# A nanobody against a Moraxella Sel1 repeat protein, mutant by mutant

The starting design is a 123-residue nanobody that sits on a mostly helical patch of a Sel1 repeat family protein from Moraxella. Every structure and binding outcome here is computed, and none has been measured.

Target: MYNLAVAYFQGDGIQQNYQKAQAWYQKAADMGHASAKYNLGSMYFYGQGVAANQSHALALWQQAAKQGNAKAAHNIGVYYYKSNLEQNKAAAKQWFLVSCQLGLSDGCIKHDNFDKLTTN

Starting nanobody: EVQLVESGGGVVQPGRSLRLSCAASGFTLDDYSMHWVRQAPGKGLEWIGNIILLNMKFYNPSLKSLVTISRDDSTNTLYLQMNSLRAEDTAIYYCARKRRESPGLGIGNFDSWGKGTLVTVSS

Structure prediction before any mutation:
């Protein structure tokens, strides 16, 4: 399920098809596959093969992060950071630290240098 | 100075529960991935699990149903709750702090350890 979703998403060995990629990612996510939840979340965030739904994307990324997916935690951090809302800056910094603690060095860099990042 | 001090070990009967404590000083627990690790007599280290920010927890799949990790930020103390103890759970139990920017799960990349507390499960 997961490998087939990746193949449809990239067009690797088959014709690229975002709708089919979404369907197979959804099946893998329903089976508990953390990387499928991460990738499906990105598809909902950007509207790839589905109508964009950022609330659903965040929910999927939160589930993937709870399963140890550091990239999902990092994406949640970026989402809050890019909102440019002051109340979201604390959440962004926390999610970068979560990403760091899950093993993604980019999360550590963003957390440790958070105050040096642009506020725009 | 960073210190980790485990306590709560001892002799316990099979089937009983036990809670271990790890008092931390010199740092704030939620800034780091905090781990429990054990070593049974004559065996290598076995990773039990960890706790990170937002109270997120990860466990060794073989121990997942038997253990719970928690922390109390007001006392800067890490806990390991163990249930339905068996003779094979006899070990020295350690708390350990993982280096920043290290892989988050499993054994390795610890920069601080406690001295351990012995748990003996015996009739």
């Amino acid at each position: 399920m997961y490998n087939l979703a990746v193949a449809y998403f990239q067009g690797d060995g088959i014709q690229q098809n975002y709708q089919k990629a979404q369907a197979w990612y959804q099946k893998a996510a329903d089976m508990g596959h953390a990387s499928a939840k991460y990738n499906l979340g990105s598809m909902y965030f950007y509207g790839q093969g589905v109508a964009a739904n950022q609330s659903h994307a965040l929910a999927l990324w939160q589930q993937a992060a709870k399963q140890g997916n550091a990239k999902a935690a990092h994406n949640i951090g970026v989402y809050y950071y890019k909102s440019n809302l002051e109340q979201n800056k604390a959440a962004a910094k926390q999610w970068f630290l979560v990403s760091c603690q899950l093993g993604l060095s980019d999360g550590c860099i963003k957390h440790d240098n958070f105050d040096k990042l642009t506020t725009n | 100075e960073v210190q980790l001090v485990e306590s709560g070990g001892g002799v316990v009967q099979p089937g009983r529960s036990l809670r271990l404590s790890c008092a931390a000083s010199g740092f704030t627990l939620d800034d780091y991935s905090m781990h429990w690790v054990r070593q049974a007599p004559g065996k290598g280290l076995e990773w039990i699990g960890n706790i990170i920010l937002l109270n997120m927890k990860f466990y060794n799949p073989s121990l997942k149903s038997l253990v719970t990790i928690s922390r109390d930020d007001s006392t800067n103390t890490l806990y390991l709750q163990m249930n339905s103890l068996r003779a094979e759970d006899t070990a020295i139990y350690y708390c350990a702090r993982k280096r920043r920017e290290s892989p988050g799960l499993g054994i390795g990349n610890f920069d601080s350890w406690g001295k351990g507390t012995l748990v003996t499960v015996s009739s």

Numbering runs sequentially along each chain, without an antibody scheme. CDR2 does most of the packing. Ile52 rests on target Gln101 and Leu102, Leu53 on target Gln94, Leu97 and Val98, and Leu54 on target Trp95 and Val98. Met56 reaches target Ala65, Lys66 and Val98, while Phe58 covers target Lys66, Gln67, Gly68 and Leu102.

The backbones of binder Leu53 and of CDR1 residues Asp30 and Asp31 hydrogen-bond to target Gln101. From CDR3, Arg100 makes a hydrogen bond to target His111 and a salt bridge with target Asp112.

Each mutant is built on the incumbent, the best design so far, and ranked against it.

## Tyrosine in place of Leu53 and Leu54

With both tyrosines in place, predicted binding falls. The leucines lie on the target helix around Val98, and the mutant has no reliable pose. Two larger, hydroxyl-bearing rings may fit that surface poorly, though their effects cannot be separated.

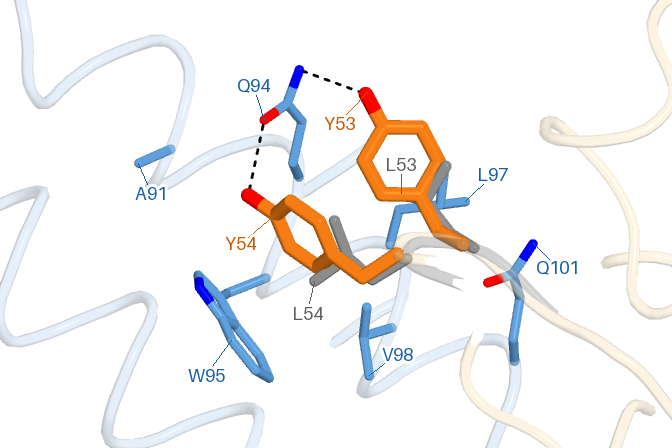
Tyrosines at 53 and 54 by target Gln94, Trp95, Leu97 and Val98, with old side chains gray, new ones orange and target residues blue. The close-ups each come from a single predicted structure, whose polar contacts are dashed; the text counts only contacts that most of the models share.

## Serine in place of Ile52

The predicted affinity with serine at 52 trails the incumbent's by a wide margin. The complex cannot be modelled with confidence, but a small polar side chain probably fails to replace isoleucine's packing against target Gln101 and Leu102.

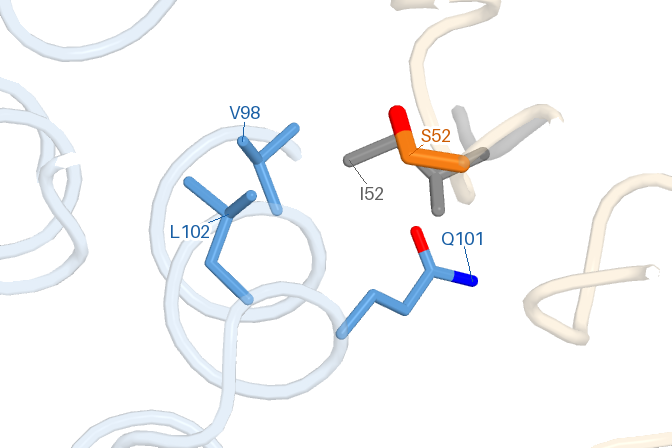
Serine in place of Ile52, laid onto the incumbent's pose beside target Val98, Gln101 and Leu102.

## Glutamate in place of Leu53, tyrosine in place of Leu54

For this mutant, computed affinity is far lower than the incumbent's, and the pose is uncertain. It differs from the double tyrosine mutant only at 53 and loses more, which suggests that a charge is especially costly beside target Leu97 and Val98.

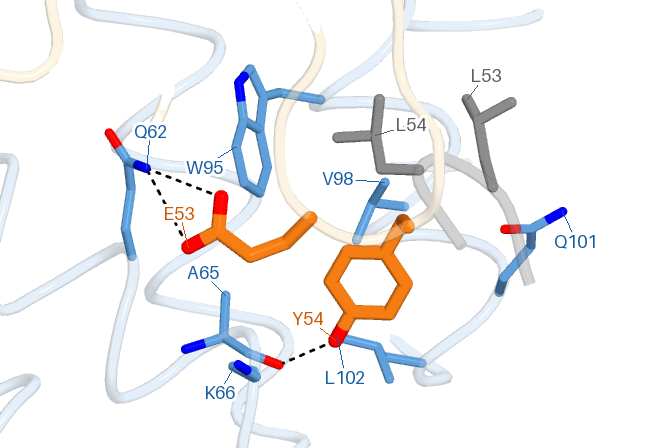
Glutamate at 53 and tyrosine at 54, with target Lys66, Trp95, Val98 and Gln101.

## Phenylalanine in place of Leu53, histidine in place of Gly104

This form is predicted to perform far worse than the incumbent. Gly104, in CDR3, only grazes target Gln101, Leu102 and Gly103, whereas Leu53 is already packed against the helix. Either new ring could crowd the interface, but there is no trustworthy pose to show it.

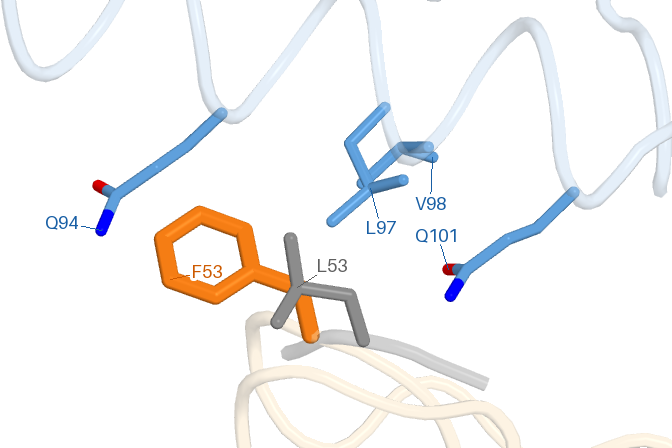
Phenylalanine in place of Leu53, with target Gln94, Leu97, Val98 and Gln101.

## Histidine in place of Ser33, valine in place of Ile52

The predicted consequence of this pair is a large loss of binding. Ser33 only brushes target Gln101, and histidine needs much more room. Valine takes a carbon from the side chain that packs against target Leu102. Either could be responsible, and the mutant's placement is unresolved.

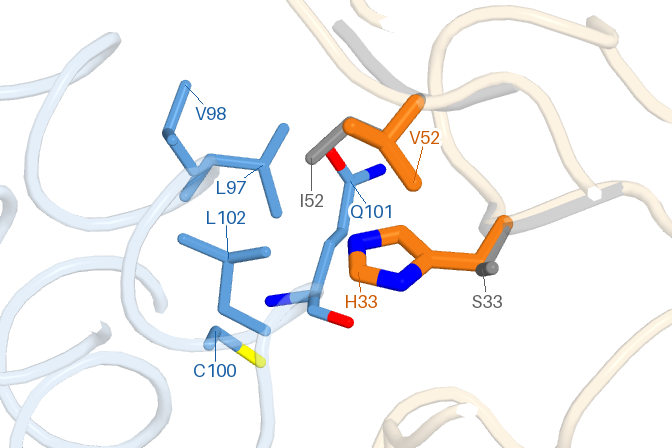
Histidine at 33 and valine at 52, laid onto the incumbent's pose near target Val98, Gln101 and Leu102.

## Glutamate in place of Ser102

Here glutamate enters CDR3 at 102, and modelled binding is diminished. Ser102 has no steady partner on the target and the mutant has no dependable pose, so contacts do not explain the loss.

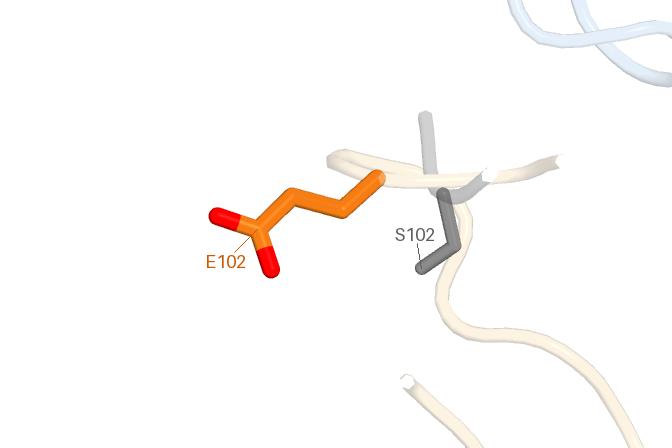
Glutamate in place of Ser102, with no target residue close enough to draw.

## Isoleucine in place of Met56, proline in place of Gly104

With these two mutations in place, predicted binding rises, and the mutant becomes the incumbent. Ile56 keeps only target Lys66 of methionine's partners, while Pro104 rests against target Leu102, which glycine merely skimmed. Binder Arg100 also gains packing on target Cys100, and binder Glu101 on target Ser105. Proline may stiffen CDR3 in a useful shape, but neither mutation is tested alone.

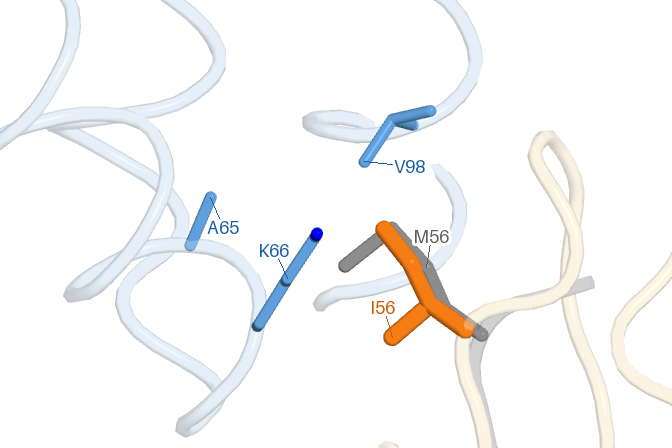
Isoleucine in place of Met56, with target Ala65, Lys66 and Val98.

## Glycine in place of Glu101

The predicted affinity conferred by glycine at 101 exceeds the incumbent's. Glutamate's packing on target Ser105 and Cys108 gives way to a hydrogen bond between the backbones of Gly101 and target Cys100. Binder Arg100 also regains its hydrogen bond to target His111. Losing the side chain probably lets the loop settle closer, and Gly101 is carried forward.

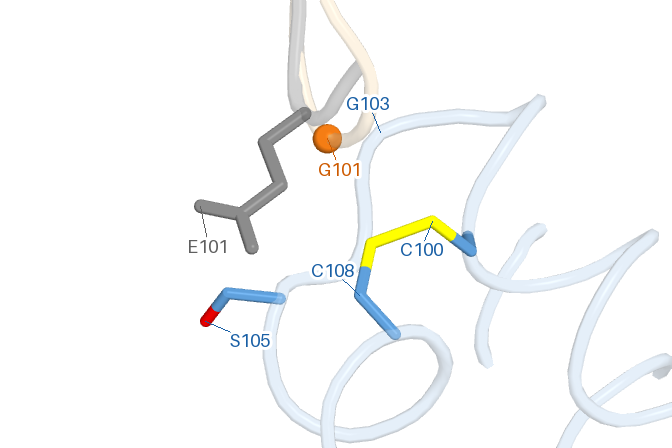
Glycine in place of Glu101, with target Cys100, Gly103, Ser105 and Cys108.

## Threonine in place of Tyr32, glutamine in place of Arg100

Computed affinity for this mutant is far lower, and no convincing pose emerges. Tyr32 hardly meets target Gln101, whereas Arg100 engages target Cys100, His111 and Asp112. Neutral glutamine cannot form the salt bridge, making it the likelier cause, though threonine may contribute.

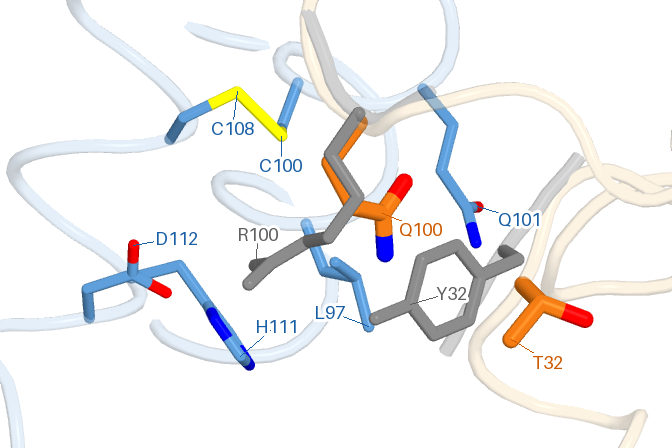
Threonine at 32 and glutamine at 100, with target Cys100, Gln101, His111 and Asp112.

## Leucine in place of Arg100

The leucine form is predicted to perform far worse than the incumbent. Its pose is uncertain, but a hydrocarbon side chain can neither pair with target Asp112 nor hydrogen-bond to target His111. This single mutation points to the importance of arginine's long reach and charged tip.

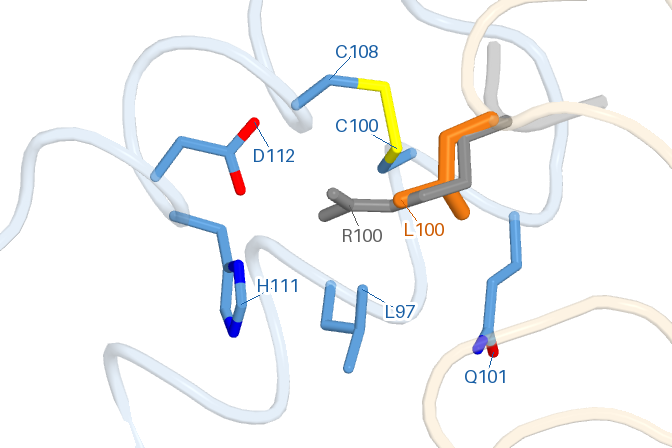
Leucine in place of Arg100, laid onto the incumbent's pose by target Cys100, His111 and Asp112.

## Valine in place of Leu53

Valine at 53 makes essentially no difference to predicted binding. It gives up target Gln94, keeps target Leu97 and Val98, and adds packing on target Gln101 with the backbone hydrogen bond intact. A smaller aliphatic side chain seems sufficient, but the incumbent keeps leucine.

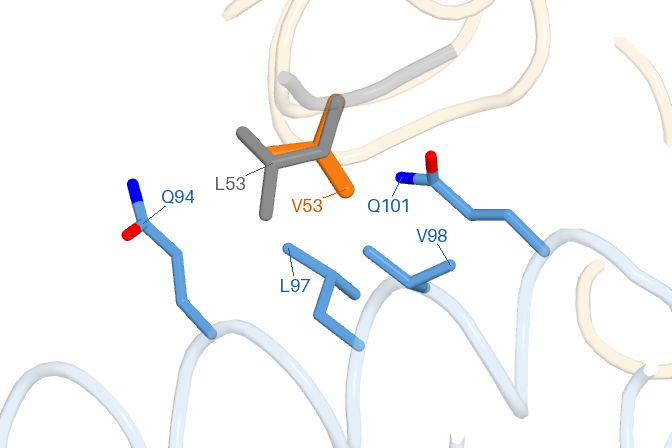
Valine in place of Leu53, with target Gln94, Leu97, Val98 and Gln101.

## Glutamine in place of Ile52, arginine in place of Ser102

Here glutamine and arginine enter together, and expected binding is diminished. Gln52 holds on to target Gln101 but loses target Leu102, while binder Arg102, like serine, makes only glancing contact. The lost hydrophobic packing is a plausible cause, consistent with the serine mutant at 52.

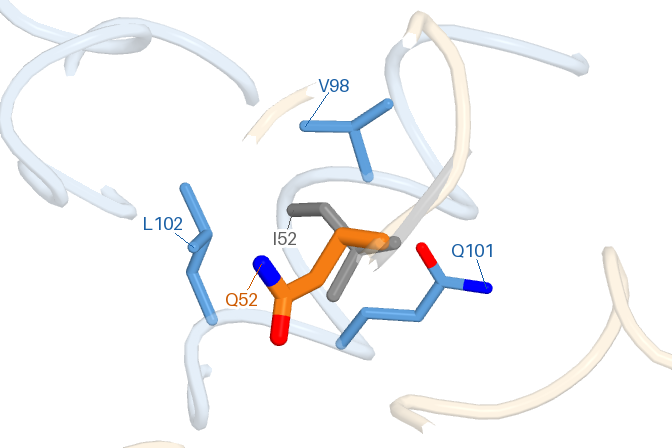
Glutamine in place of Ile52, with target Val98, Gln101 and Leu102.

## Serine in place of Asp30, phenylalanine in place of Leu54

With this pair in place, predicted binding rises, and both mutations are carried forward. Ser30 keeps the backbone hydrogen bond to target Gln101. Phe54 retains target Trp95 and Val98 and adds target Gln94. The broader ring may cover the helix better, although removing aspartate's charge could also help.

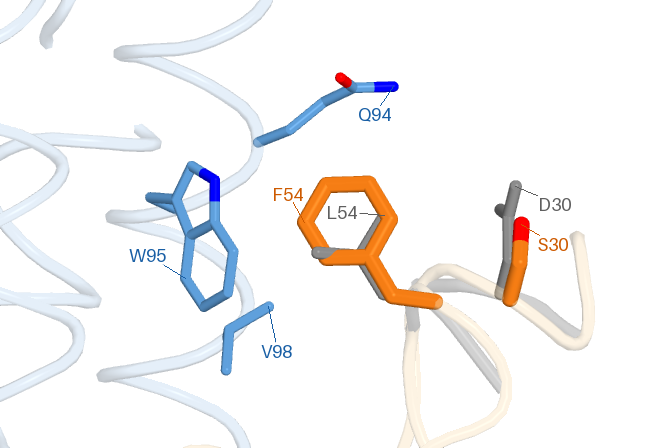
Serine at 30 and phenylalanine at 54, with target Gln94, Trp95 and Val98.

## Histidine in place of Leu53

The modelled affinity with histidine at 53 trails the incumbent's. It keeps all of leucine's partners and the backbone hydrogen bond, so contacts alone give no explanation. Perhaps the polar ring is a poorer match for target Leu97 and Val98.

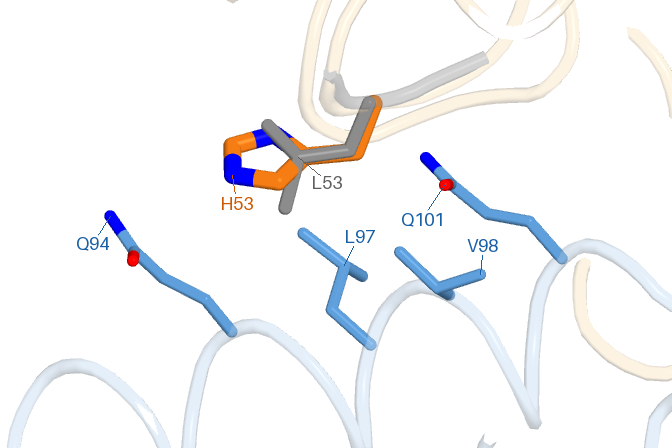
Histidine in place of Leu53, with target Gln94, Leu97, Val98 and Gln101.

## Histidine in place of Leu53, methionine in place of Pro104

Computed affinity for this mutant is far lower than the incumbent's. Yet His53 keeps its contacts, Met104 still meets target Leu102, and binder Tyr32 gains a backbone hydrogen bond to target Gln101. The drop exceeds that for histidine alone, implicating methionine, possibly through the loss of proline's rigidity.

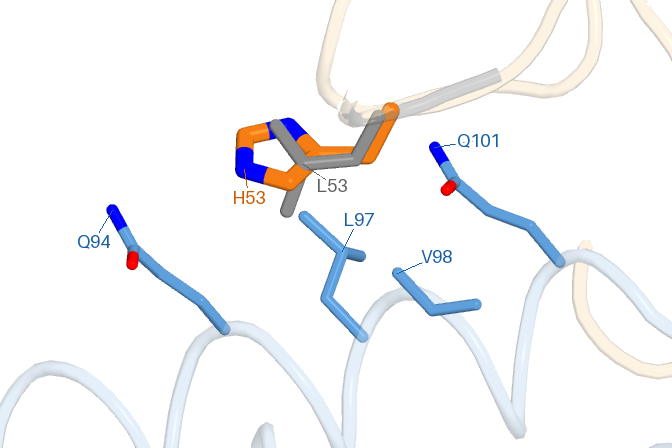
Histidine at 53 in the double mutant, with target Gln94, Leu97, Val98 and Gln101.

## Glutamate in place of Gly101, isoleucine in place of Ser102

This form is predicted to perform far worse than the incumbent. Glu101 returns to target Ser105 and Cys108 and forfeits the backbone hydrogen bond with target Cys100. That fits the earlier preference for glycine, though binder Ile102, which only skims target Gln101 and Gly103, may add to the loss.

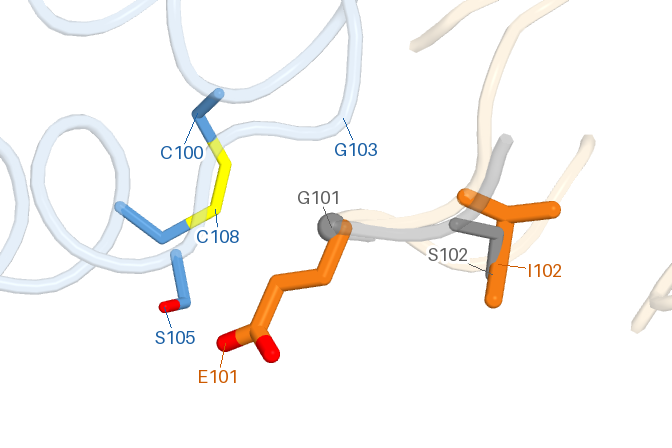
Glutamate at 101 and isoleucine at 102, with target Cys100, Gly103, Ser105 and Cys108.

## The final design and what the target wants

The best design in the series carries Ser30, Phe54, Ile56, Gly101 and Pro104. Its predicted binding is far better than the starting design's, and its interface is modelled with confidence.

Final nanobody: EVQLVESGGGVVQPGRSLRLSCAASGFTLSDYSMHWVRQAPGKGLEWIGNIILFNIKFYNPSLKSLVTISRDDSTNTLYLQMNSLRAEDTAIYYCARKRRGSPPLGIGNFDSWGKGTLVTVSS

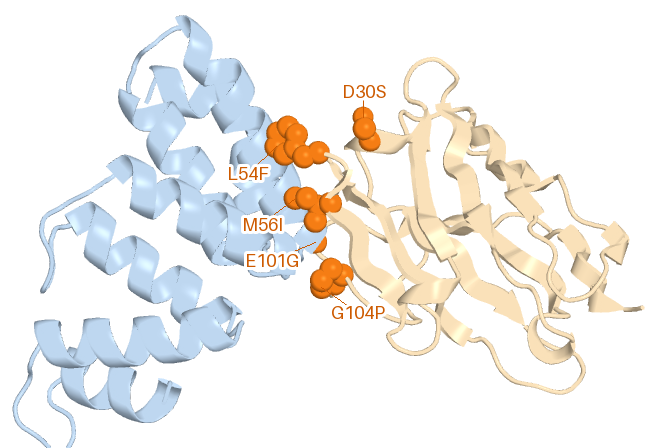
The final complex, with the target pale blue, the binder pale orange and side chains that differ from the start as orange spheres.

The predictions favor a hydrophobic CDR2 laid along the target helix from Gln94 to Leu102. They prefer isoleucine at 52, reaching target Leu102, and a branched aliphatic residue at 53, either leucine or valine. Phe54 covers target Trp95, while Ile56 and the unvaried Phe58 extend the interface to target Lys66. The binder backbone at 30, 31 and 53 holds target Gln101.

In CDR3, they favor arginine at 100 to pair with target Asp112, glycine at 101 for a close backbone approach to target Cys100, and proline at 104 against target Leu102. Support for Ser30, Phe54 and Ile56 is less direct, since each arrives with a second mutation.

The predictions argue against polar side chains at 52, charged or polar ones at 53, a neutral residue at 100, and glutamate at 101 or 102. Large rings at 53 also look unpromising, though tyrosine and phenylalanine appear there only in double mutants.